# Reshaping a Nanobody Interface on a Sel1 Repeat Protein

The surface at issue is mostly helical, with a few loop residues alongside. It mixes aromatic rings, greasy leucines, a lysine, and small polar serines and threonines. It belongs to a Sel1 repeat protein from *Chryseobacterium*, and the binder that covers it is a nanobody, a single antibody domain that makes most of its contacts through three loops, CDR1, CDR2 and CDR3. Everything said here about structure or binding is a computed prediction, not a laboratory measurement.

Target sequence: MRNLIFLFLSVPCILACSDKNNAKNEINNNITDTVKVLKEGNPYLVNYENKERIKKLLDNAIKNGDTLAYQDAFKDFSTSGHLQEFLYYSVKMAKNHNYSGGYFDTYYILNLLNNQNGYLSIKDKNESLFYLLRAYEMGNSNAKYKIKDLFLKENKKIPTSESVLEK

Starting binder sequence: QVQLQESGGGLVQAGGSLRLSCAASGYTISTSTMGWYRQAPGKEREFVAAIDIFGNTNYADSVKGRFTISRDNAKNTVYLQMNSLKPEDTAVYYCAAFSPLNPDYGYWGQGTQVTVSS

Predicted complex (target, then binder):
């Protein structure tokens, strides 16, 4: 393999890369502009990056069970692309404040992460399903819709949240 | 290949209404925040409306009360109902899809022209 010759050719490529960059920029302008532009002008990113606002919302949600503050924070994290970070807060709202929306949101975030990475294990699927079933058992309307889609539409029995917490 | 295709634009008189549609192909919108942005000639693209995966909506102050965003996950389509249109609403309207897990990734449609005459 002639890596030394290829490395020397890469130095002249710096000048050619400026020409490729111009052509690439022109192609990007004419074909797709799918990345970076979404971050600029996105009001949800501005809200998410306002750390004092976010801290205030989350402190009110976690300390006092303030579901309106929780929902505002969820919106800022979800619409800015930072929803994975919100998992900690959705679990705290679920467990410490018996908030069915916290159980559903925890299911939703875990399900998104599992789909992004593919199936990890039966344990990981059972964990997300546990949160969905708890939300359903508490009367959460989003969970009711999802349970109908997963089980009733498929003519399957709905398990209990306790039954998926095995071993 | 992901495509977002806007439709429903056109010429309308001030005070009129239009309904924009954004049909997605190669992409399932139920896992995305969907939004509408607009760009008038010589101006920067600005936020108009967004709807998250749970149906929560947000609007720019300039359109609040006049515009309504909605989604139909079964048709893989998002809508913008625009009422009480003003000449300053004249712009190219773009549909956008945003990942809730990655702030760097999203998709834009090609845009549809809305022209509001006085």
């Amino acid at each position: 393999m002639r890596n030394l010759i290829f490395l020397f050719l890469s130095v002249p490529c710096i000048l050619a890369c400026s020409d490729k960059n111009n052509a690439k920029n022109e192609i990007n302008n004419n074909i797709t502009d799918t990345v970076k532009v979404l971050k600029e002008g996105n009001p949800y990113l501005v809200n998410y990056e306002n750390k004092e606002r976010i801290k205030k919302l989350l402190d009110n949600a976690i300390k006092n069970g303030d579901t309106l503050a929780y929902q505002d924070a969820f919106k800022d994290f979800s619409t800015s692309g930072h929803l994975q970070e919100f998992l900690y807060y959705s679990v705290k709202m679920a467990k410490n404040h018996n908030y069915s929306g916290g159980y559903f949101d925890t299911y939703y975030i875990l399900n998104l992460l599992n789909n992004q990475n593919g199936y990890l294990s039966i344990k990981d699927k059972n964990e997300s399903l546990f949160y969905l079933l708890r939300a359903y058992e508490m009367g959460n309307s989003n969970a009711k819709y999802k349970i109908k889609d997963l089980f009733l539409k498929e003519n399957k029995k709905i398990p209990t949240s306790e039954s998926v917490l095995e071993k | 290949q992901v495509q977002l295709q806007e439709s429903g634009g056109g010429l309308v008189q001030a005070g009129g209404s239009l309904r924009l549609s954004c049909a997605a192909s190669g992409y399932t919108i139920s896992t995305s925040t969907m939004g509408w942005y607009r760009q008038a000639p010589g101006k920067e693209r600005e936020f108009v409306a967004a709807i998250d995966i749970f149906g929560n909506t947000n609007y720019a102050d300039s359109v609040k009360g006049r515009f309504t965003i909605s989604r139909d996950n079964a048709k893989n389509t998002v809508y913008l109902q625009m009422n009480s249109l003003k000449p300053e609403d004249t712009a190219v309207y773009y549909c956008a899809a945003f990942s809730p897990l990655n702030p760097d990734y999203g998709y834009w449609g090609q845009g549809t022209q809305v022209t509001v005459s006085s």

Residues are numbered sequentially along each chain, not by an antibody scheme.

In the starting model, binder CDR2 lies near target Y44, F74 and Y108: A50 and N58 pack against Y44, N58 also hydrogen-bonds to it, and F54 meets F74 and Y108. In CDR3, L101 packs among target Q84, L112, L113 and Q116. The backbone of P100 pairs with that of target H82 and L83, and the backbone of N102 with that of G81. Binder D104 forms a salt bridge with target K39. Each trial below changes the current lead, the best design so far.

## Trial 1: P103->S

P103->S likely disfavors complex formation, by a plain margin in the prediction, so the starting design remained the current lead. P103, in CDR3, had packed against target G81 and H82. With serine there, the model gave no reliable placement of the binder, so no new contacts can be read. One inference is that the smaller, more polar serine offers less nonpolar surface to these two residues.

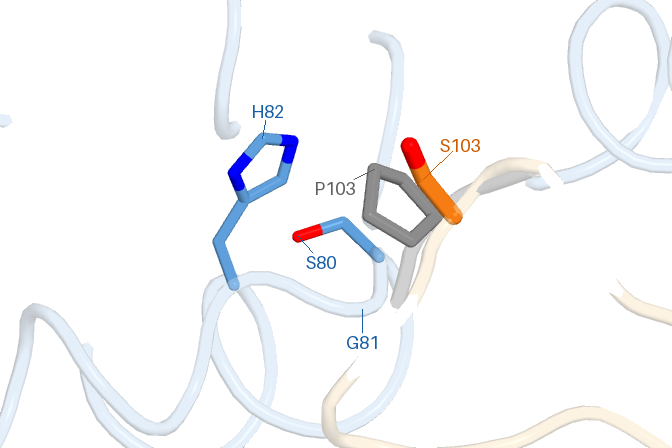
Close-up of P103->S, with the old side chain in gray, the new one in orange, and target residues S80, G81 and H82 in blue. These views use one predicted model apiece and draw its polar contacts as dashes; the discussion ignores those that don't recur across predictions.

## Trial 2: D52->T

For the D52->T variant, predicted affinity for the target relative to the current lead falls, and by a large margin. The mutation was dropped. D52 sits in CDR2, where it had made only slight contact with target S78 and T79. The threonine variant had no dependable pose. So little contact was at stake that the old interface does not explain the size of the drop.

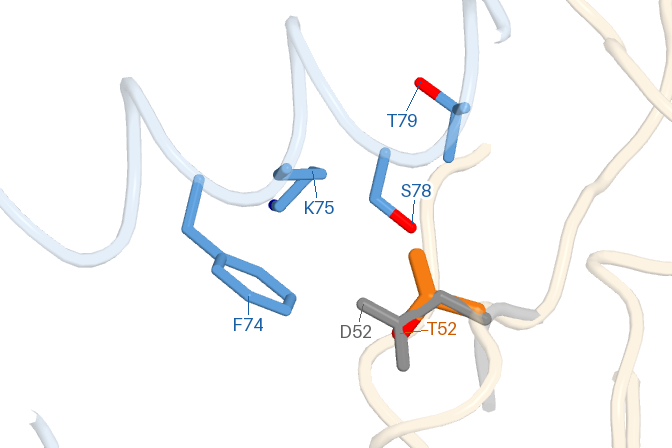
Close-up of D52->T, laid onto the earlier pose, with target residues F74, K75, S78 and T79.

## Trial 3: A50->K, F98->M and P100->D

Here is the call for A50->K, F98->M and P100->D together: predicted binding is far down, and the current lead was kept. A50 in CDR2 had packed on target Y44. In CDR3, F98 had packed on L38, while P100 had packed on L83 and paired backbone to backbone with H82 and L83. None of these contacts could be confirmed in the variant, whose pose was too uncertain to interpret. The three changes came together, so the loss cannot be assigned to any one of them.

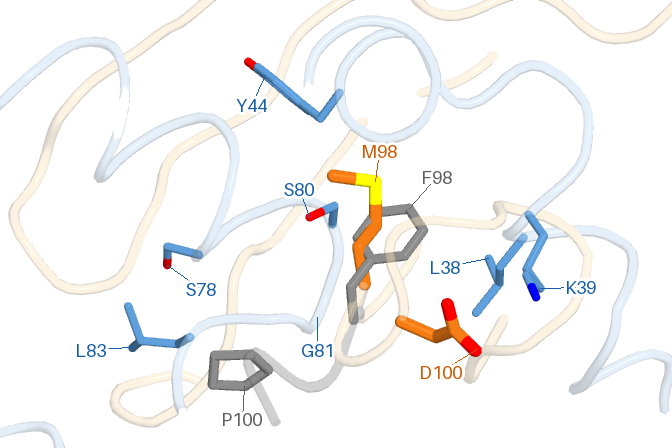
Close-up of P100->D and F98->M, laid onto the earlier pose, with target residues L38, K39, Y44, S78, S80, G81 and L83.

## Trial 4: N56->W

As for N56->W, the binder ends up binding far better in the prediction, and the variant became the current lead. N56, in CDR2, had no steady contact with the target. Its tryptophan replacement packed on target K75. The pose also shifted: binder T33 now packed on Y44, and the side chain of Y37 hydrogen-bonded to the backbone of G41 while packing on that residue. A likely reason is that a large aromatic ring can cover a lysine side chain that asparagine had left untouched.

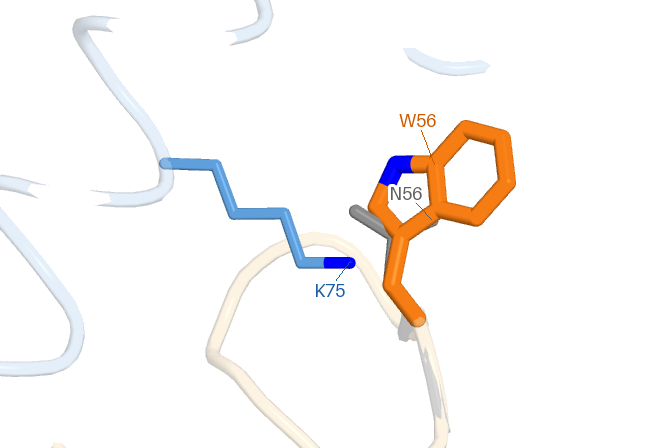
Close-up of N56->W, with the old binder laid onto the new pose and target residue K75 drawn.

## Trial 5: S99->N

Shown here is the binder carrying S99->N, which is predicted to underperform the current lead by a wide margin. The mutation was not kept. S99, in CDR3, had only brushed target S78 and G81, and asparagine did the same. Elsewhere, as the pose shifted, N58 lost its packing on Y44. Other contacts appeared: the backbone of T31 hydrogen-bonded to Y108, T33 packed on T79, and P100 packed on S78. This mixed exchange does not account for so large a decline.

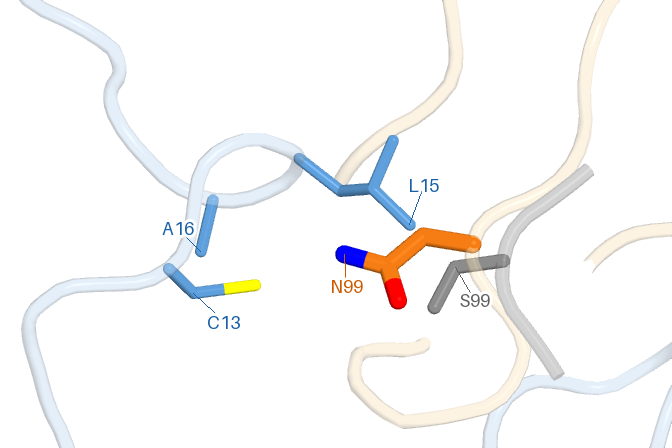
Close-up of S99->N, with the old binder laid onto the new pose and target residues C13, L15 and A16 drawn.

## Trial 6: D52->S

D52->S likely favors complex formation, a plain predicted gain that made it the current lead. By this stage D52 was packing on target T79. Serine at the same CDR2 position packed on Y44 instead. The pose moved with it, so that W56 also packed on Y44, F54 on T79, and A50 on P43. Serine's small size may help these neighbors settle. Removing the aspartate's charge cannot be the whole story, because threonine removed it too and fared far worse, albeit before W56 was in place.

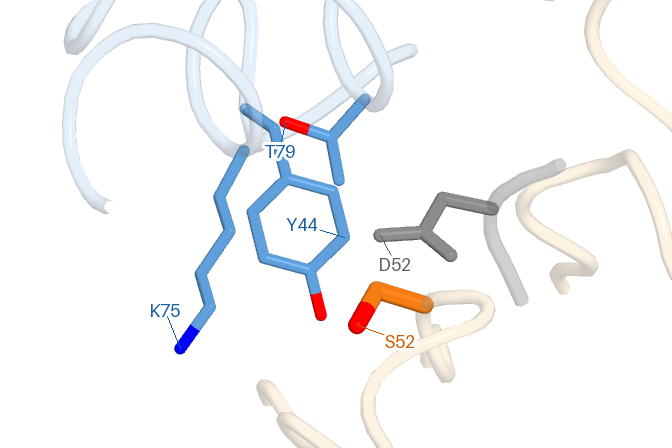
Close-up of D52->S, with target residues Y44, K75 and T79.

## Trial 7: T31->H, I53->P and D104->L

For the variant with T31->H, I53->P and D104->L, predicted affinity relative to the current lead rises by a plain margin, and all three mutations were carried forward. T31 in CDR1 had packed on target L112. Histidine kept that contact, and also packed on and hydrogen-bonded to Y108. In CDR2, I53 had lightly touched S78 and Y108, whereas proline only skimmed T79. In CDR3, leucine at 104 gave up the salt bridge with K39 for slight contact with L38. Histidine's polar ring plausibly suits tyrosine, but the joint gain does not show which mutation was responsible.

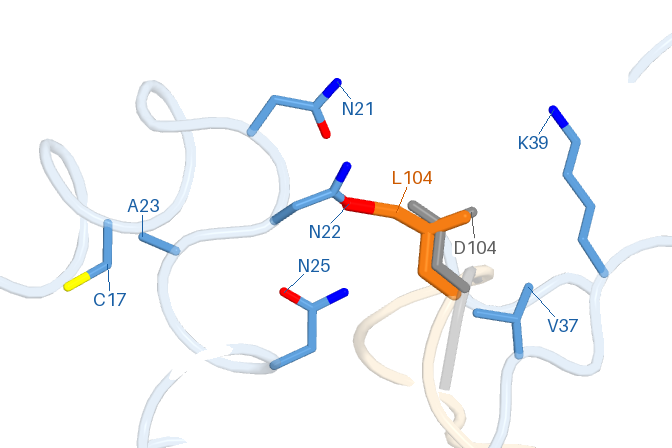
Close-up of D104->L, with target residues C17, N21, N22, A23, N25, V37 and K39.

## Trial 8: Y105->F

Here is the call for Y105->F: predicted binding is flat, and the current lead was unchanged. Y105, in CDR3, had made slight contact with target L38, while phenylalanine packed on V35. The two side chains differ only by a hydroxyl group, so the inference is that this polar group contributes little here.

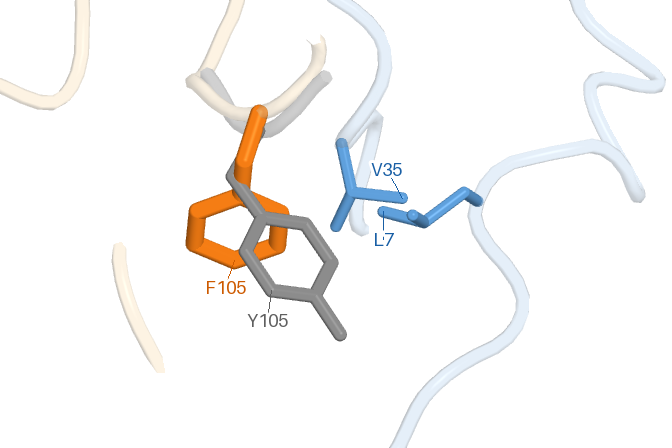
Close-up of Y105->F, with the old binder laid onto the new pose and target residues L7 and V35 drawn.

## Trial 9: P100->W

As for P100->W, the binder ends up binding far worse in the prediction, and proline was retained. P100's role in the current lead was a backbone pairing with target H82 and L83. The tryptophan variant yielded no trustworthy pose, so that pairing could not be confirmed. Tryptophan is much bulkier than proline, and its size may be hard to accommodate at this point in CDR3.

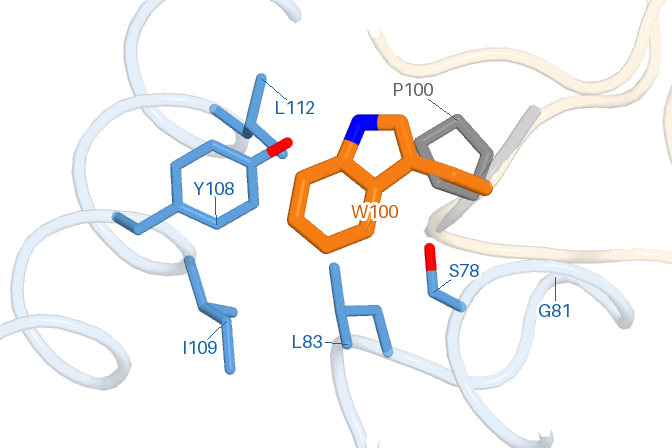
Close-up of P100->W, laid onto the earlier pose, with target residues S78, G81, L83, Y108, I109 and L112.

## Trial 10: L101->F

Shown here is the binder carrying L101->F, which is predicted to underperform the current lead by a plain margin. Leucine stayed. L101 in CDR3 had packed on target L112, L113 and Q116. Phenylalanine kept all three and added L83 and Q84. CDR2 was rearranged, however: S52 lost Y44, and F54 lost K75 and S78, while F54 gained Y108 and W56 gained F74. P100 also packed on L83. The larger ring may improve its own contacts at the expense of the rest of the interface.

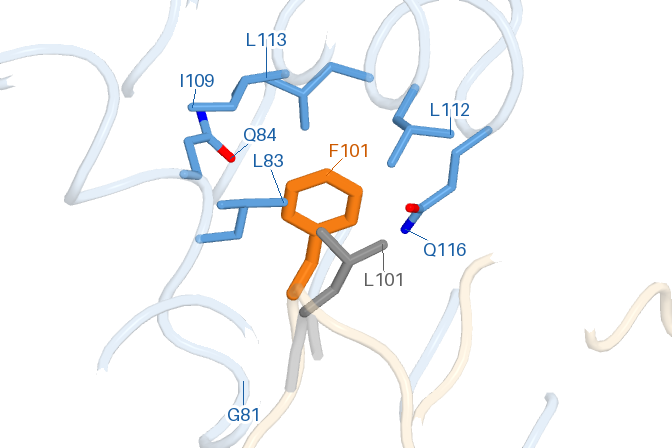
Close-up of L101->F, with target residues G81, L83, Q84, I109, L112, L113 and Q116.

## Trial 11: S52->M, L101->A and L104->D

The combination of S52->M, L101->A and L104->D likely disfavors complex formation strongly, according to the prediction, and none of it was carried forward. In the current lead, S52 packed on target Y44, L101 packed on L112, L113 and Q116, and L104 only touched L38 in passing. The variant's pose was too unsettled to show what replaced them. Alanine would offer less nonpolar surface than leucine at 101, but with three simultaneous changes that remains only one possible contributor.

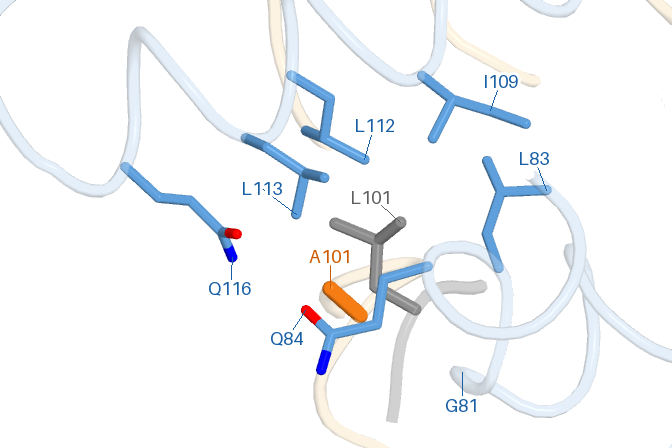
Close-up of L101->A, with target residues G81, L83, Q84, I109, L112, L113 and Q116.

## Trial 12: L104->G

For the L104->G variant, predicted affinity relative to the current lead stays level, so the lead did not change. The leucine had made only slight contact with target L38. Glycine, which has no side chain to offer, paired backbone to backbone with L38 as the pose shifted. The inference is that the leucine side chain was contributing little at this CDR3 position.

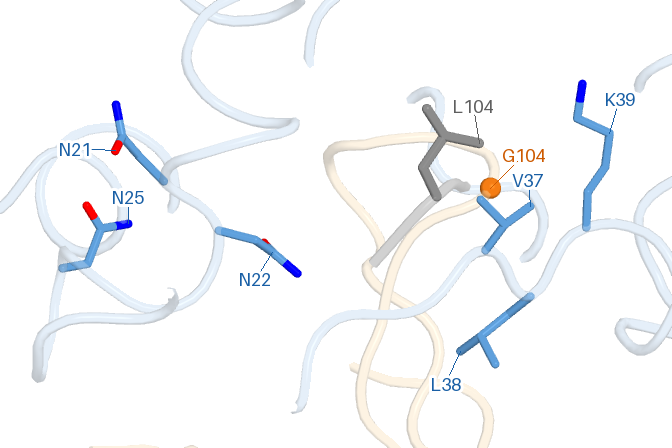
Close-up of L104->G, with target residues N21, N22, N25, V37, L38 and K39.

## Trial 13: A97->Y

Here is the call for A97->Y: predicted binding is flat, and A97 was retained. This CDR3 alanine had no lasting contact with the target. Tyrosine, though far larger, merely grazed target Q116. Added size seems to have brought little useful contact.

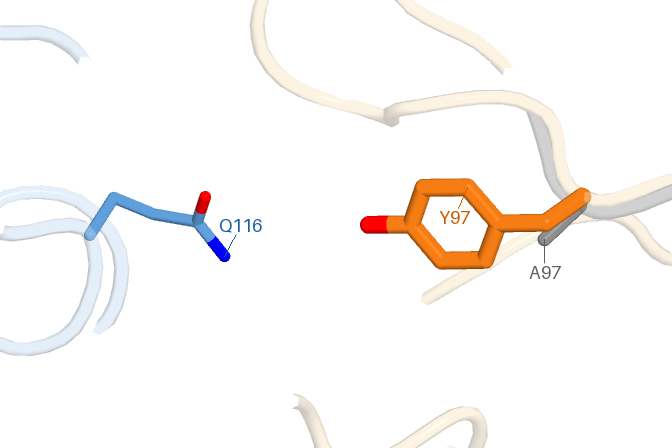
Close-up of A97->Y, with the old binder laid onto the new pose and target residue Q116 drawn.

## Trial 14: Y107->F

As for Y107->F, the binder ends up binding about as well as before in the prediction, and the current lead stood. Y107, late in CDR3, had no steady target contact, and phenylalanine only lightly touched N3. Nearby, L104 gained packing on V35 and Y105 on F6, with no predicted benefit overall. Losing a hydroxyl that had no recorded partner would be expected to cost little.

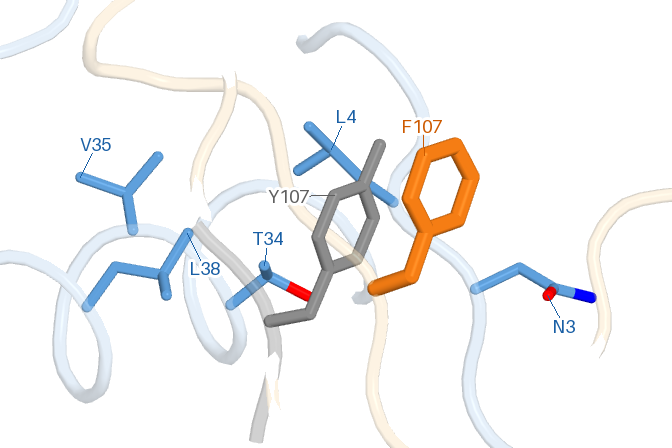
Close-up of Y107->F, with target residues N3, L4, T34, V35 and L38.

## Trial 15: S99->T, L104->I and G106->P

Shown here is the binder carrying S99->T, L104->I and G106->P, which is predicted to match the current lead. The mutations were not adopted. All three positions are in CDR3. S99 had lightly touched target G81 and Q116, and threonine touched S78 and G81. Isoleucine at 104 exchanged slight contact with L38 for packing and backbone pairing with L7. Proline at 106 lost the slight contacts glycine had made with T34 and L38. As the pose shifted, Y37 packed on E40, F47 paired through its backbone with K39, and P100 packed on S78, but F98 lost L38. These gains and losses may offset one another, and the separate effects are unknown.

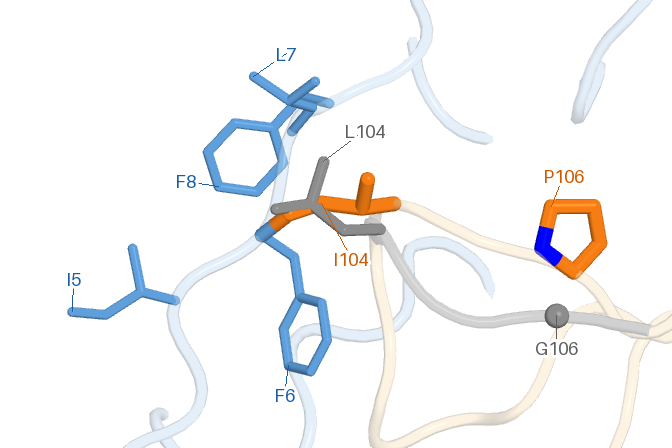
Close-up of L104->I and G106->P, with the old binder laid onto the new pose and target residues I5, F6, L7 and F8 drawn.

## Trial 16: T33->N, P100->A and Y105->F

The combination of T33->N, P100->A and Y105->F likely disfavors complex formation, by a plain predicted margin, and the current lead was kept. In CDR1, T33 had packed on target Y44; asparagine packed on T79 instead, and its side chain hydrogen-bonded to the backbone of S78. Alanine at 100 preserved the backbone pairing with H82 and L83 and packed on L83. Phenylalanine at 105 had no steady contact. Elsewhere, S52 lost Y44 and F54 lost K75 and S78, while F54 gained Y108, W56 gained F74, and L101 gained L83. Y105->F alone had been neutral, so suspicion falls on the other two mutations, without separating them.

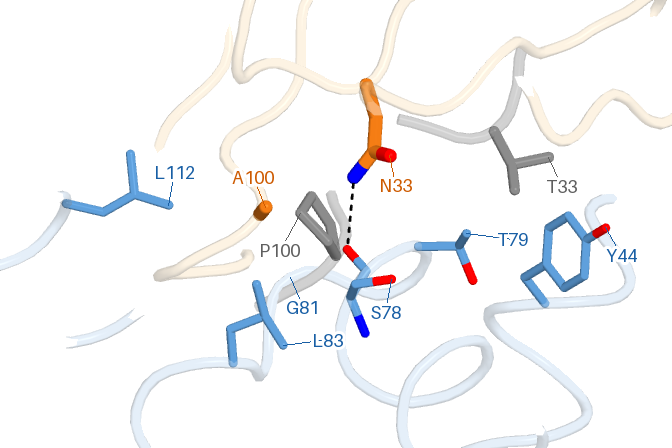
Close-up of P100->A and T33->N, with target residues Y44, S78, T79, G81, L83 and L112.

## Trial 17: F54->Y, L101->D and Y107->R

For the variant with F54->Y, L101->D and Y107->R, predicted affinity relative to the current lead falls by a large margin, and the mutations were set aside. F54 in CDR2 had packed on target F74, K75, S78 and T79, and L101 on L112, L113 and Q116. Y107 had no steady contact. No reliable pose emerged for the variant. A charged aspartate is a poor chemical match for the two target leucines near position 101, but the shared result cannot prove that this caused the drop.

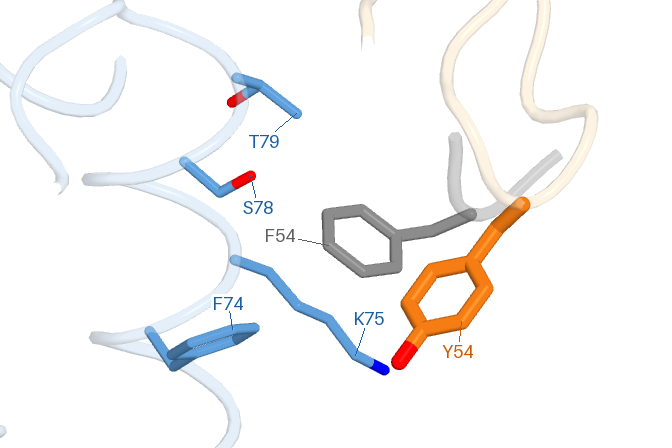
Close-up of F54->Y, laid onto the earlier pose, with target residues F74, K75, S78 and T79.

## Trial 18: L101->S

Here is the call for L101->S: predicted binding is far down, and leucine was retained. Its packing on target L112, L113 and Q116 gave way to a hydrogen bond with Q116. P100 gained packing on L112 and F54 on Y108, but S52 lost Y44, and F54 lost K75 and S78. Serine is small and polar, so it probably cannot replace leucine's nonpolar contact with L112 and L113.

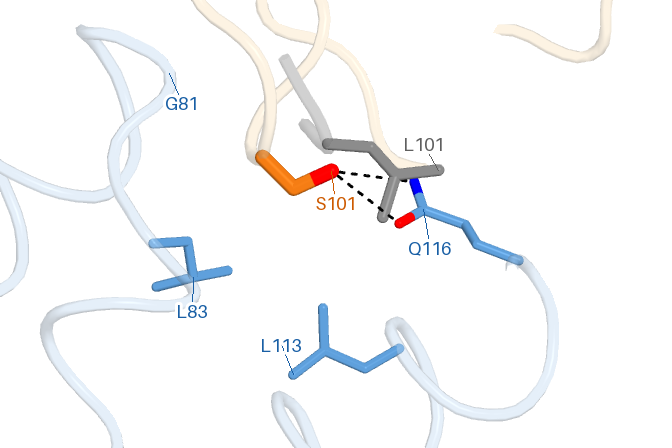
Close-up of L101->S, with the old binder laid onto the new pose and target residues G81, L83, L113 and Q116 drawn.

## The best design

The best design overall was the one reached in Trial 7. It carries T31->H, D52->S, I53->P, N56->W and D104->L, and is predicted to bind far better than the starting design.

Final binder sequence: QVQLQESGGGLVQAGGSLRLSCAASGYTISHSTMGWYRQAPGKEREFVAAISPFGWTNYADSVKGRFTISRDNAKNTVYLQMNSLKPEDTAVYYCAAFSPLNPLYGYWGQGTQVTVSS

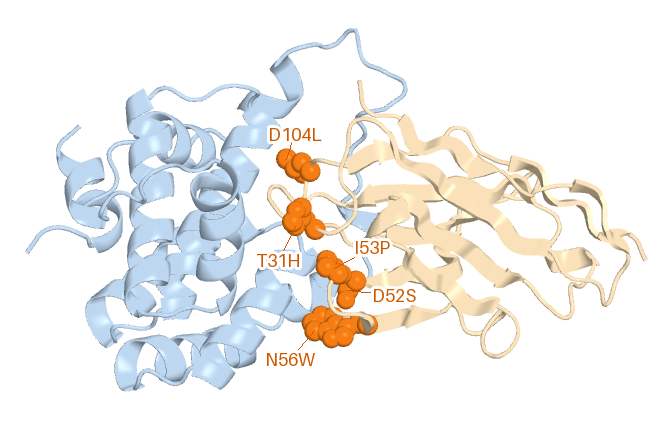
The whole final complex, with the target in pale blue, the binder in pale orange, and the side chains that differ from the start shown as orange spheres.

## What this target wants from a binder

The predictions favor a CDR2 that brings aromatic side chains to target Y44, F74, K75, S78 and T79. W56 has the clearest support, since it alone brought a large predicted gain. F54 makes broad contact in the same area, though its only replacement, tyrosine, was tested alongside other changes. At position 52, serine is favored. Threonine fared far worse in an earlier background, and methionine was tried only in a failing combination. N58 packs on and hydrogen-bonds to Y44 in the final model, but was never varied.

In CDR3, position 101 calls for leucine: a nonpolar side chain of middling size facing target L112, L113 and Q116. Phenylalanine was worse and serine far worse, while alanine and aspartate appeared only in combinations that fell sharply. Proline is favored at 100, where tryptophan alone was strongly unfavorable, and also at 103, where serine was worse. Asparagine at 99 is best avoided, though the contacts do not say why.

Other positions look more forgiving. Glycine at 104, phenylalanine at 105 or 107, and tyrosine at 97 each left predicted binding level. Histidine at 31 makes plausible contacts with Y108 and L112, but its value was never separated from that of P53 and L104. The broader lesson is that added contacts are no guarantee of a better prediction: a mutation is best judged by what it does to the whole interface, as well as by what its own side chain touches.